# Computed sequence preferences of an Fv against a YgjP-like metallopeptidase domain

## The target face and the starting Fv

The Fv covered a strongly basic face of the YgjP-like metallopeptidase domain-containing protein from a Bacillota bacterium. Two helices supplied lysines and a hydrophobic patch, and a neighboring loop supplied several arginines. The reported structures and binding changes are what a computational model predicts, not what was observed.

Target sequence: MDVFQIPLILVPEDRKTIQIKLVAGAGEGDCRIKFPAIWLKRKKYLVLMIDKVYWHLLAQYHTAELQSHTAELNRLYFKFNYNDVRYHRQFRRWGSCSSLRNINLSHRLIGSPRQLQDYVILHELAHLQHLNHGKEFWDLVATTGFIPKTIRKEIEIYGRDWQNSYYQWYHQILKSV

Starting Fv, HC and LC: VH: QVQLVQSGAEVKKPGSSVKVSCKASGGSISKSIVSWVRQAPGQGLEWMGWILQSEDRANYAQKFQGRVIITADESSNTAYMELNSLKSEDTAVYYCAKGESYDPDSGLPTYDGIFRIWGQGTMVTVSS VL: DIVLTQTPLSLPVSLGDQASISCRSSQSLDEDDGEIDLHWYLQKPGQSPKLLIYKVSNRASGVPDRFSGSGSGTDFTLKISRVEAEDLGVYFCSQTDERFLITFGAGTKLELK

Predicted complex (target, then binder):
């Protein structure tokens, strides 16, 4: 799945709020965005709003798959208790684990190679036991079979490629409005 | 009435890191654009970056990309700026400044760079 | 990055003089929406910067009407119709570009002759 190739259908209307829907079907646009027509006077801010609602929609749409994936990995490796797991629109972290035991994965991992998702999920599950990146944490991560130096290098490469595609996608929208 | 109160002066050695805090006495740090601007002795203002935590957005000046980390903590209503790999030329007063992120009338962002509220500044001295 | 060039760097005045400070950008700051994110700050000795003028010509709250701003494209001007002692300090222009990156001019020091 290529999240940067989903067609966007932009529909200016007489309305006060932005609305986004993912439309399944043959021959139609996959993502329809309705927004206040007056926002066309502020194009750089309109594109910020399109960016926000698009990635929130994708994060919401794919969260059920992430929940199943996390449950499977937890069953296989740690069997820790957690409250919830979701994709969130976040650019500065691949994952996080809150004090309320909520796990969030970056939306940038939607459609990523399975091994990158597996590592980030297992990394955040390990934080349910060890909040710091000390020896005990890394020992726990090591039980998964991942070699942190190797997989972190793969994530770094993926992140740079994602950022380049995102930059192109963002500016393409800015030109089209 | 909103005020920004920064942490106290620091003396650091080259190669180390500094983390300056900026606590708001009103308004929401997480829903505001918080910018960090420094001023070396006798020099002008140099923008380092800003954060809008509620939108998980940050922008950094190219000069500081990779060395600066700007964060915020909603529960303490405090923003932070961490500068790594310090050099003597990083000796400066570091200011935080707060701007609005949305125009409530239009519902659009207002990332216009208008900073109405500034902290008192934090002197960071980097010497061997 | 957009470079803001302020002239003069030092402006000696007598109290009551008219003062004019220039800020020139390396590229046009005009935007499709008609808004120009060019702002002016005053930093008095020993103090933090304080917003003076925003979006070219709008005075911030509490700023006397002897301050005015104007300009478009690449050329912007701050004027003080009658300089008072409280106006002494360093004036900075700033801008925010379409990528939301911020730059400042080098400053203009308004000082007594």
């Amino acid at each position: 799945m290529d999240v940067f190739q989903i067609p966007l259908i932009l529909v200016p209307e007489d309305r006060k709020t932005i609305q986004i829907k993912l439309v399944a079907g043959a021959g139609e646009g996959d993502c329809r965005i309705k927004f206040p027509a007056i926002w066309l006077k502020r194009k750089k801010y309109l594109v910020l709003m399109i960016d926000k609602v698009y990635w929130h929609l994708l994060a919401q749409y794919h969260t059920a798959e992430l929940q199943s994936h996390t449950a499977e990995l937890n069953r296989l490796y740690f069997k820790f208790n957690y409250n919830d797991v979701r994709y969130h629109r976040q650019f500065r972290r691949w994952g996080s684990c809150s004090s309320l035991r909520n796990i969030n994965l970056s939306h940038r991992l939607i459609g990523s190679p399975r091994q990158l998702q597996d590592y980030v999920i297992l990394h955040e599950l390990a934080h349910l036991q060890h909040l710091n990146h000390g020896k005990e944490f890394w020992d726990l991560v090591a039980t998964t079979g991942f070699i942190p130096k190797t997989i972190r290098k793969e994530i770094e490469i993926y992140g740079r490629d994602w950022q380049n595609s995102y930059y192109q996608w963002y500016h393409q929208i800015l030109k089209s409005v | 009435q909103v005020q920004l109160v920064q942490s106290g002066a620091e003396v650091k050695k080259p190669g180390s890191s500094v983390k300056v805090s900026c606590k708001a006495s009103g308004g929401s740090i997480s829903k505001s654009i918080v910018s960090w601007v420094r001023q070396a002795p006798g020099q002008g203002l140099e923008w380092m970056g800003w954060i809008l935590q509620s939108e998980d957005r940050a922008n950094y000046a190219q000069k500081f990309q990779g060395r600066v980390i700007i964060t915020a903590d909603e529960s303490s209503n405090t923003a932070y700026m961490e500068l790594n790999s310090l050099k003597s030329e990083d000796t400066a007063v570091y200011y935080c400044a707060k701007g609005e992120s949305y125009d409530p009338d239009s519902g659009l962002p207002t990332y216009d760079g208008i900073f109405r509220i500034w902290g008192q500044g934090t002197m960071v001295t980097v010497s061997s | 990055d957009i470079v803001l060039t302020q002239t003069p760097l030092s402006l000696p005045v007598s109290l009551g003089d008219q003062a004019s400070i220039s800020c020139r950008s390396s590229q046009s700051l005009d935007e499709d929406d008609g808004e120009i994110d060019l702002h002016w700050y005053l930093q008095k000795p020993g103090q933090s910067p304080k917003l003076l003028i925003y979006k070219v010509s709008n005075r911030a709250s509490g700023v006397p009407d002897r301050f005015s701003g104007s300009g478009s494209g690449t050329d912007f001007t701050l004027k003080i119709s009658r300089v008072e002692a409280e106006d002494l300090g360093v004036y900075f222009c700033s801008q925010t570009d379409e990528r939301f990156l911020i730059t400042f001019g080098a400053g203009t020091k308004l000082e007594l002759k």

Residues are numbered sequentially along each chain, not by an antibody scheme. In the starting model, CDR-H2 met the arginine-rich loop: HC E55 formed a salt bridge with target K52, and HC D56 packed against target Q90. CDR-H3 covered the hydrophobic patch, with HC L108 on target W39, R42 and Y45, and HC P109 on target Y45, L48 and M49. On the LC side, E31 and D37 paired with target K44, D33 paired with target R42, and F100 packed against target K44, Y45 and L48. Each variant below was compared with the current lead, which at first was this starting design.

## First substitutions in CDR-L1, CDR-H2 and CDR-H3

The variant LC D32L was predicted to bind much more weakly, so D32 was kept. In the current lead, D32 sat in CDR-L1 and made only slight contact with target K43. The model reached no reliable placement for L32. Leucine removes a negative charge near a lysine, which probably hurts, but so slight a contact does not account for the size of the loss.

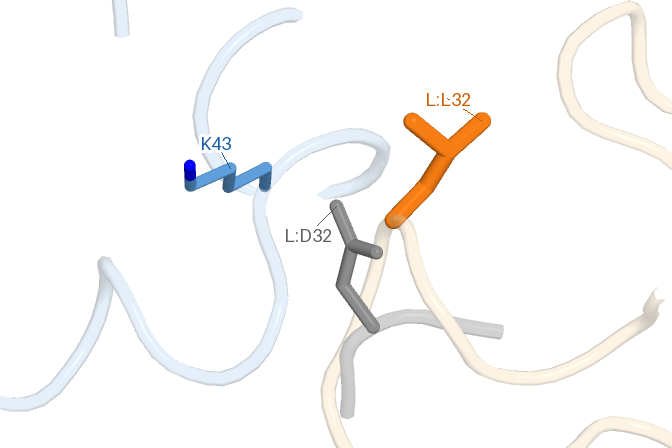
LC D32L in CDR-L1, with the old side chain in gray, the new one in orange and target K43 in blue. Here and below, any dashes link polar atoms that lie close in one sampled model; a bond that most other predictions lack is treated as absent in the text.

The variant HC D56S was disfavored by the calculation, and D56 stayed in the current lead. This CDR-H2 aspartate had packed against target Q90, and its side chain had hydrogen-bonded to the backbone of target F91. S56 held no lasting contact with the target, and the Fv settled in a different pose. The smaller, uncharged side chain may have been unable to replace those contacts.

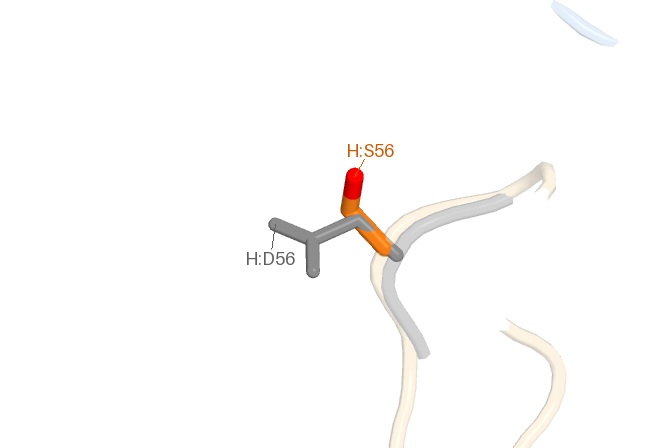
HC D56S, with the old binder laid onto the new pose; no target residue is close enough to be drawn.

The variant HC Y111F came out far behind in the prediction, and Y111 was retained. Located in CDR-H3, Y111 had packed against target L48. No trustworthy pose emerged for F111. Phenylalanine keeps the aromatic ring and loses only the hydroxyl, so that polar group presumably matters, although the packing on L48 alone does not show how.

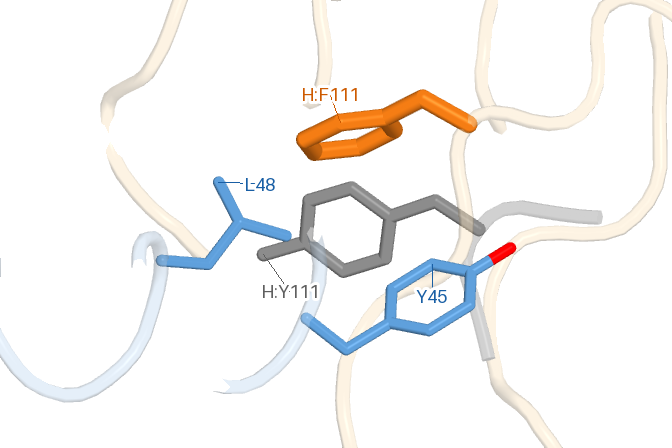
HC Y111F in CDR-H3, beside target Y45 and L48.

## CDR-L1 and the tip of CDR-H3

The variant LC D33E came out ahead in the prediction, and E33 was carried forward into a new current lead. D33, in CDR-L1, had packed against target R42 and formed a salt bridge with it; E33 made only a glancing contact with target K41. The gains lay elsewhere: HC E55 formed a salt bridge with target R89, HC L108 packed on target M49, and LC E35 packed on target R42. The salt bridge between LC E31 and target K44 was lost. The contacts of E33 itself do not explain the improvement, which may reflect this wider rearrangement.

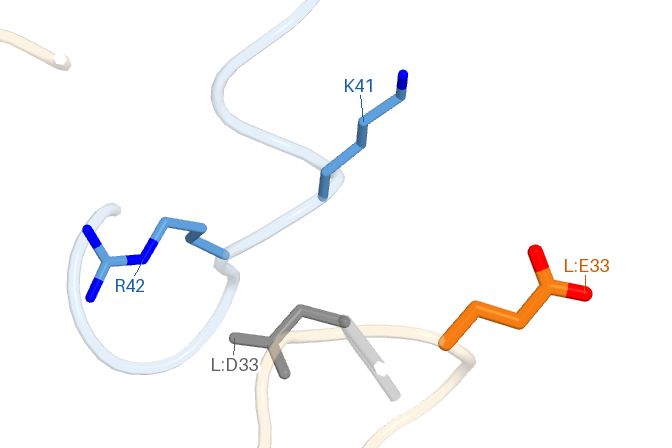
LC D33E in CDR-L1, near target K41 and R42.

The variant HC P109G was predicted to be severely damaging, and P109 remained. At the tip of CDR-H3, this proline had packed on target L48 and M49. The calculation gave no dependable pose for G109. Glycine has no side chain with which to cover those nonpolar residues, a likely contributor to the loss.

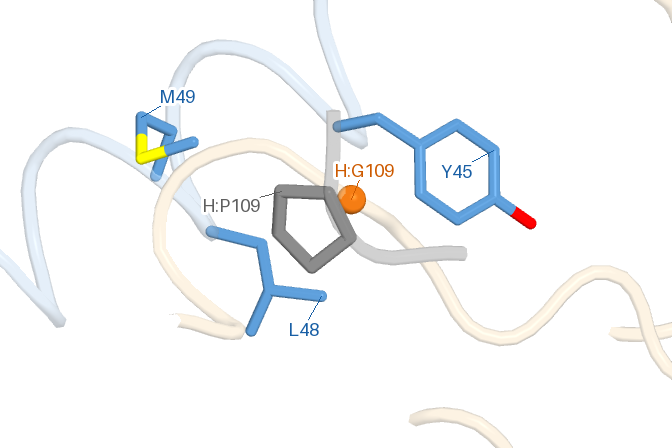
HC P109G, with the variant laid onto the earlier design's pose, near target Y45, L48 and M49.

The variant LC D37E was strongly disfavored by the calculation, so D37 was kept. This CDR-L1 residue had formed a salt bridge with target K44, and had both hydrogen-bonded to and packed against target Y45. E37 could not be placed with confidence. Since glutamate carries the same charge, its extra length is the probable difficulty.

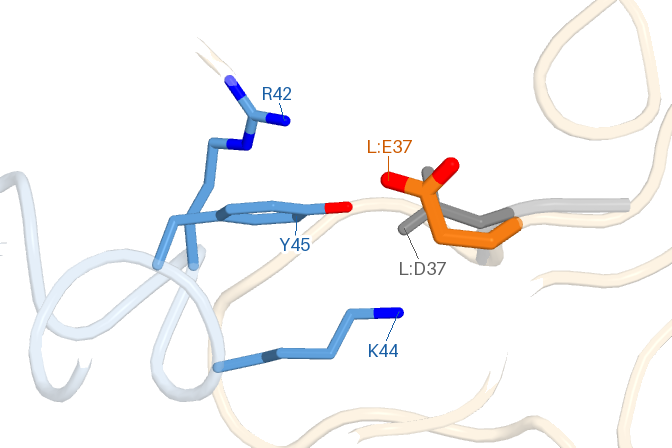
LC D37E, with the variant laid onto the earlier design's pose, near target R42, K44 and Y45.

## CDR-H2 and CDR-H3 across the basic face

The variant HC D56E was predicted to bind far more weakly, leaving D56 in place. By this stage D56 was more deeply engaged than at the start: it packed on target Q90 and R92, formed a salt bridge with R92, and its side chain hydrogen-bonded to the backbone of target F91, R92 and R93. Its own backbone also bonded to that of F91. The model found no settled position for E56. The charge was unchanged, so the longer side chain seems to have been a poor match for this crowded network.

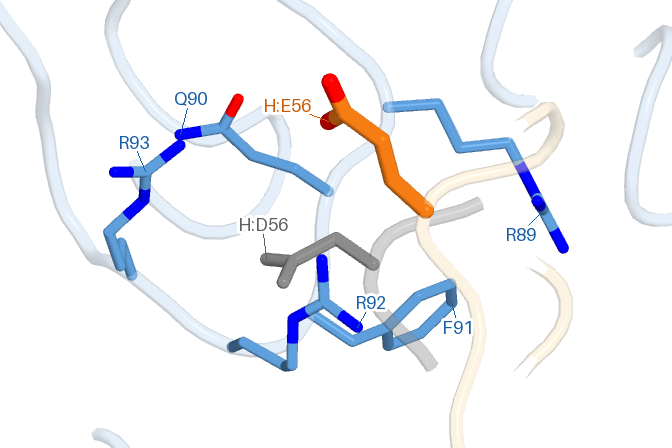
HC D56E in CDR-H2, with target R89, Q90, F91, R92 and R93.

The variant HC E55W fell far behind in the prediction, and E55 was retained. Next to D56 in CDR-H2, E55 had formed salt bridges with target K52 and R89. No convincing pose was obtained for W55. Tryptophan is large and uncharged, so it could not have kept either salt bridge, which plausibly explains much of the loss.

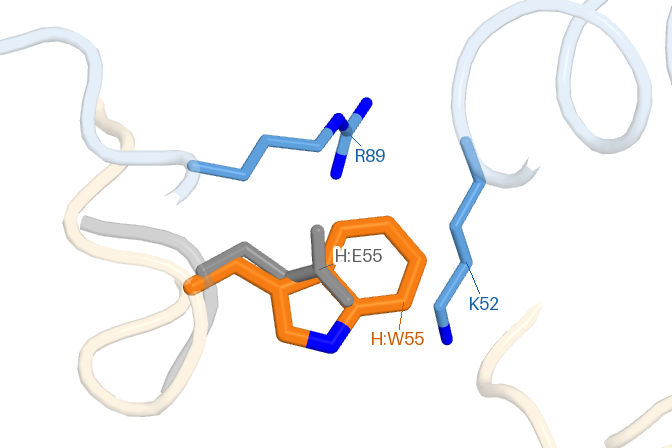
HC E55W, with the variant laid onto the earlier design's pose, near target K52 and R89.

The variant HC P109Y was predicted to be highly damaging, and P109 again remained. The proline's contacts were still those with target L48 and M49. Y109 had no pose that the model supported. Tyrosine is much bulkier than proline and was perhaps too large for the space; together with P109G, this suggests that size matters in both directions.

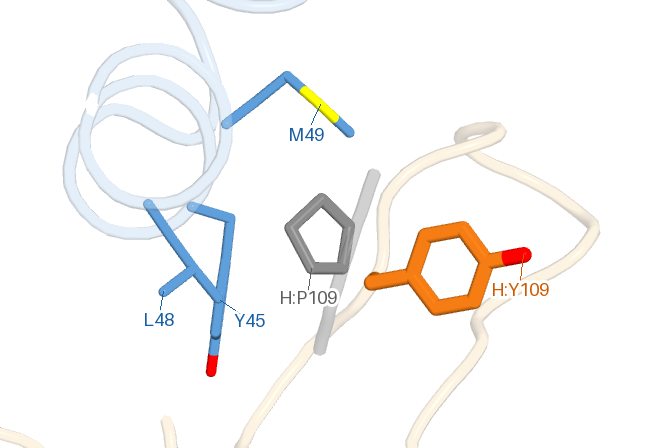
HC P109Y at the tip of CDR-H3, near target Y45, L48 and M49.

The variant HC D56T was very strongly disfavored by the calculation, so D56 stayed. The same network with target Q90, F91, R92 and R93 was at stake. The model offered no firm placement for T56. Threonine is polar but uncharged, and so cannot supply the salt bridge to target R92; this is a likely part of the penalty.

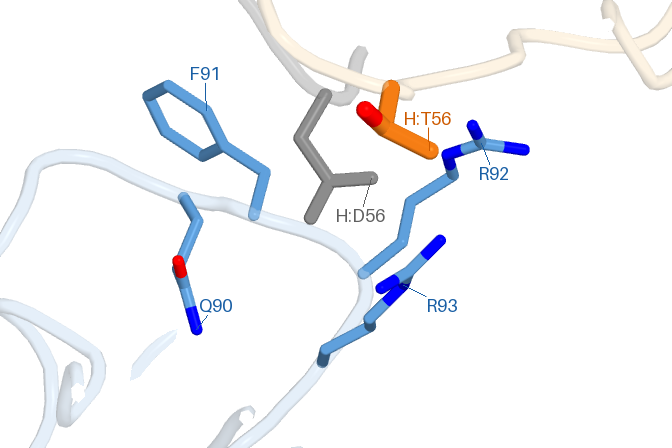
HC D56T, with the variant laid onto the earlier design's pose, near target Q90, F91, R92 and R93.

## CDR-L3, CDR-H2 and CDR-L1

The variant LC E98S was favored by the calculation, and S98 joined E33 in the current lead. E98, in CDR-L3, had packed on target L174; S98 made only light contact with target K44 and L174. Elsewhere, HC D56 gained a salt bridge with target R93, HC P109 packed on target K52, and the side chain of LC D32 hydrogen-bonded to the backbone of target K43, while LC E35 no longer packed on target R42. One possible reason is that a charged side chain was no longer held against a nonpolar leucine.

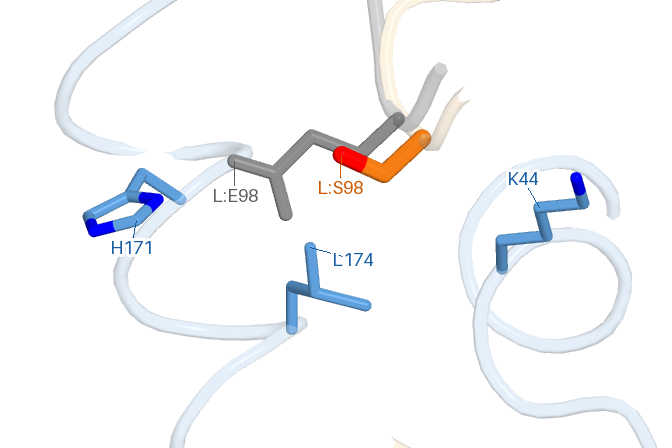
LC E98S in CDR-L3, near target K44, H171 and L174.

The variant HC E55K was predicted to be extremely damaging, and E55 was kept. It had been paired with target K52 and R89. K55 yielded no credible pose. Lysine reverses the charge opposite two basic residues, so repulsion probably replaced attraction.

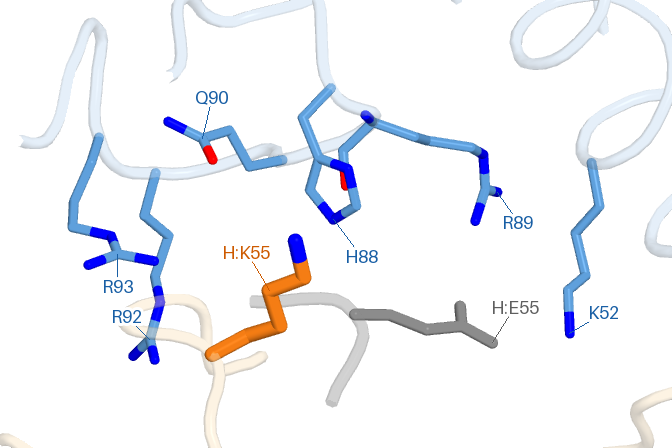
HC E55K, with the variant laid onto the earlier design's pose, near target K52, H88, R89, Q90, R92 and R93.

The variant LC D37K came out far behind in the prediction, and D37 was retained. The aspartate had formed a salt bridge with target K44 and a hydrogen bond to target Y45. K37 was left without a reliable pose. Here too a positive charge would have faced a target lysine, a likely source of repulsion.

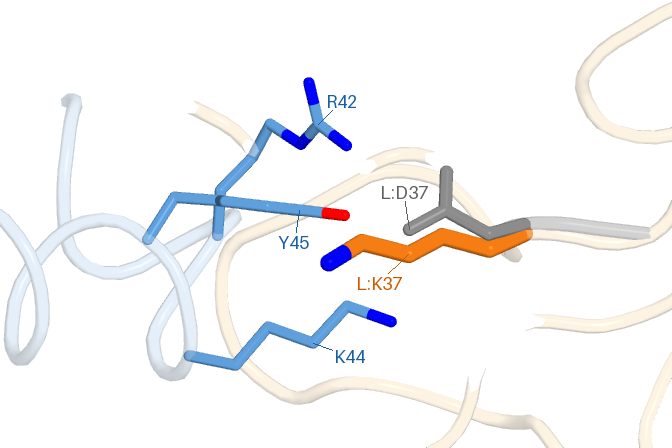
LC D37K, with the variant laid onto the earlier design's pose, near target R42, K44 and Y45.

The variant HC Q53L was predicted to bind more tightly, and L53 was carried forward. In CDR-H2, Q53 had only grazed target R92, and L53 had no steady contact with the target at all. Nearby, the backbone of HC S54 hydrogen-bonded to target H88, and HC E55 packed on target R89 and F91, while HC A58 lost its packing on target R92. The leucine's effect therefore appears indirect, and the contacts do not reveal its cause.

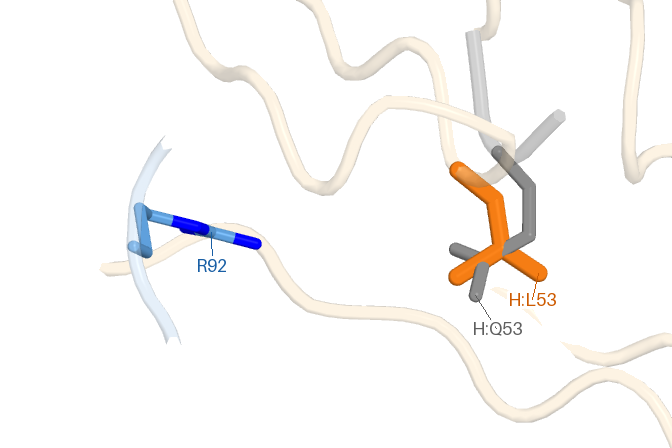
HC Q53L in CDR-H2, near target R92.

## The final complex

The overall best design was the last lead, HC Q53L with LC D33E/E98S, which was predicted to bind far more tightly than the starting Fv.

Final Fv, HC and LC: VH: QVQLVQSGAEVKKPGSSVKVSCKASGGSISKSIVSWVRQAPGQGLEWMGWILLSEDRANYAQKFQGRVIITADESSNTAYMELNSLKSEDTAVYYCAKGESYDPDSGLPTYDGIFRIWGQGTMVTVSS VL: DIVLTQTPLSLPVSLGDQASISCRSSQSLDEDEGEIDLHWYLQKPGQSPKLLIYKVSNRASGVPDRFSGSGSGTDFTLKISRVEAEDLGVYFCSQTDSRFLITFGAGTKLELK

Its modelled interface was confident. HC E55 bridged target K52 and R89, HC D56 held the target R92 region, and HC Y111 packed on target L48 and hydrogen-bonded to target K52. LC E35 formed a salt bridge with target R42, and LC D37 one with target K44.

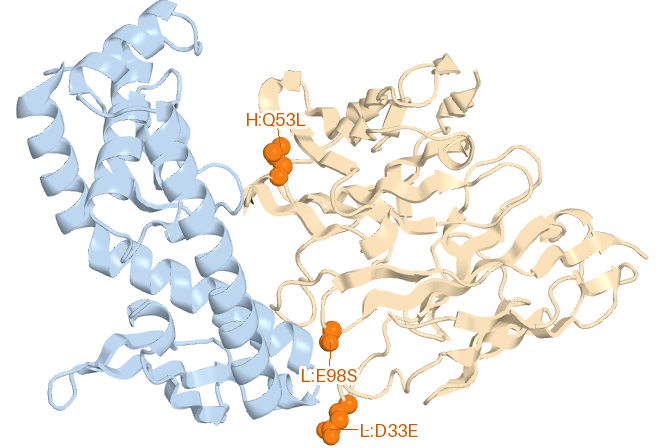
The whole final complex, with the target in pale blue, the binder in pale orange, and the side chains that differ from the start shown as orange spheres.

## What this target wants from a binder

The predictions favor acidic side chains placed precisely against the basic face. At HC 55, glutamate was preferred to both tryptophan and lysine, in keeping with its position between target K52 and R89. At HC 56 and LC 37, aspartate was preferred even to glutamate, so charge alone did not suffice. LC 32 also favored aspartate over leucine, the only alternative tried. LC 33 favored glutamate over aspartate, which shows that the better acid depends on the site.

Over the hydrophobic patch, the predictions favor a compact, nonpolar proline at HC 109, where both glycine and tyrosine failed, and a tyrosine with its hydroxyl at HC 111. HC L108 and LC F100 also covered this patch, but neither was varied, so their importance is inferred from contacts alone.

At the margins, serine was preferred to glutamate at LC 98 and leucine to glutamine at HC 53, though in both cases contacts shifted elsewhere and the reasons remain uncertain. The predictions advise against positive charges facing the target's lysines and arginines, against loss of the acids at HC 55 and HC 56, and against assuming that a longer side chain of the same charge will fit.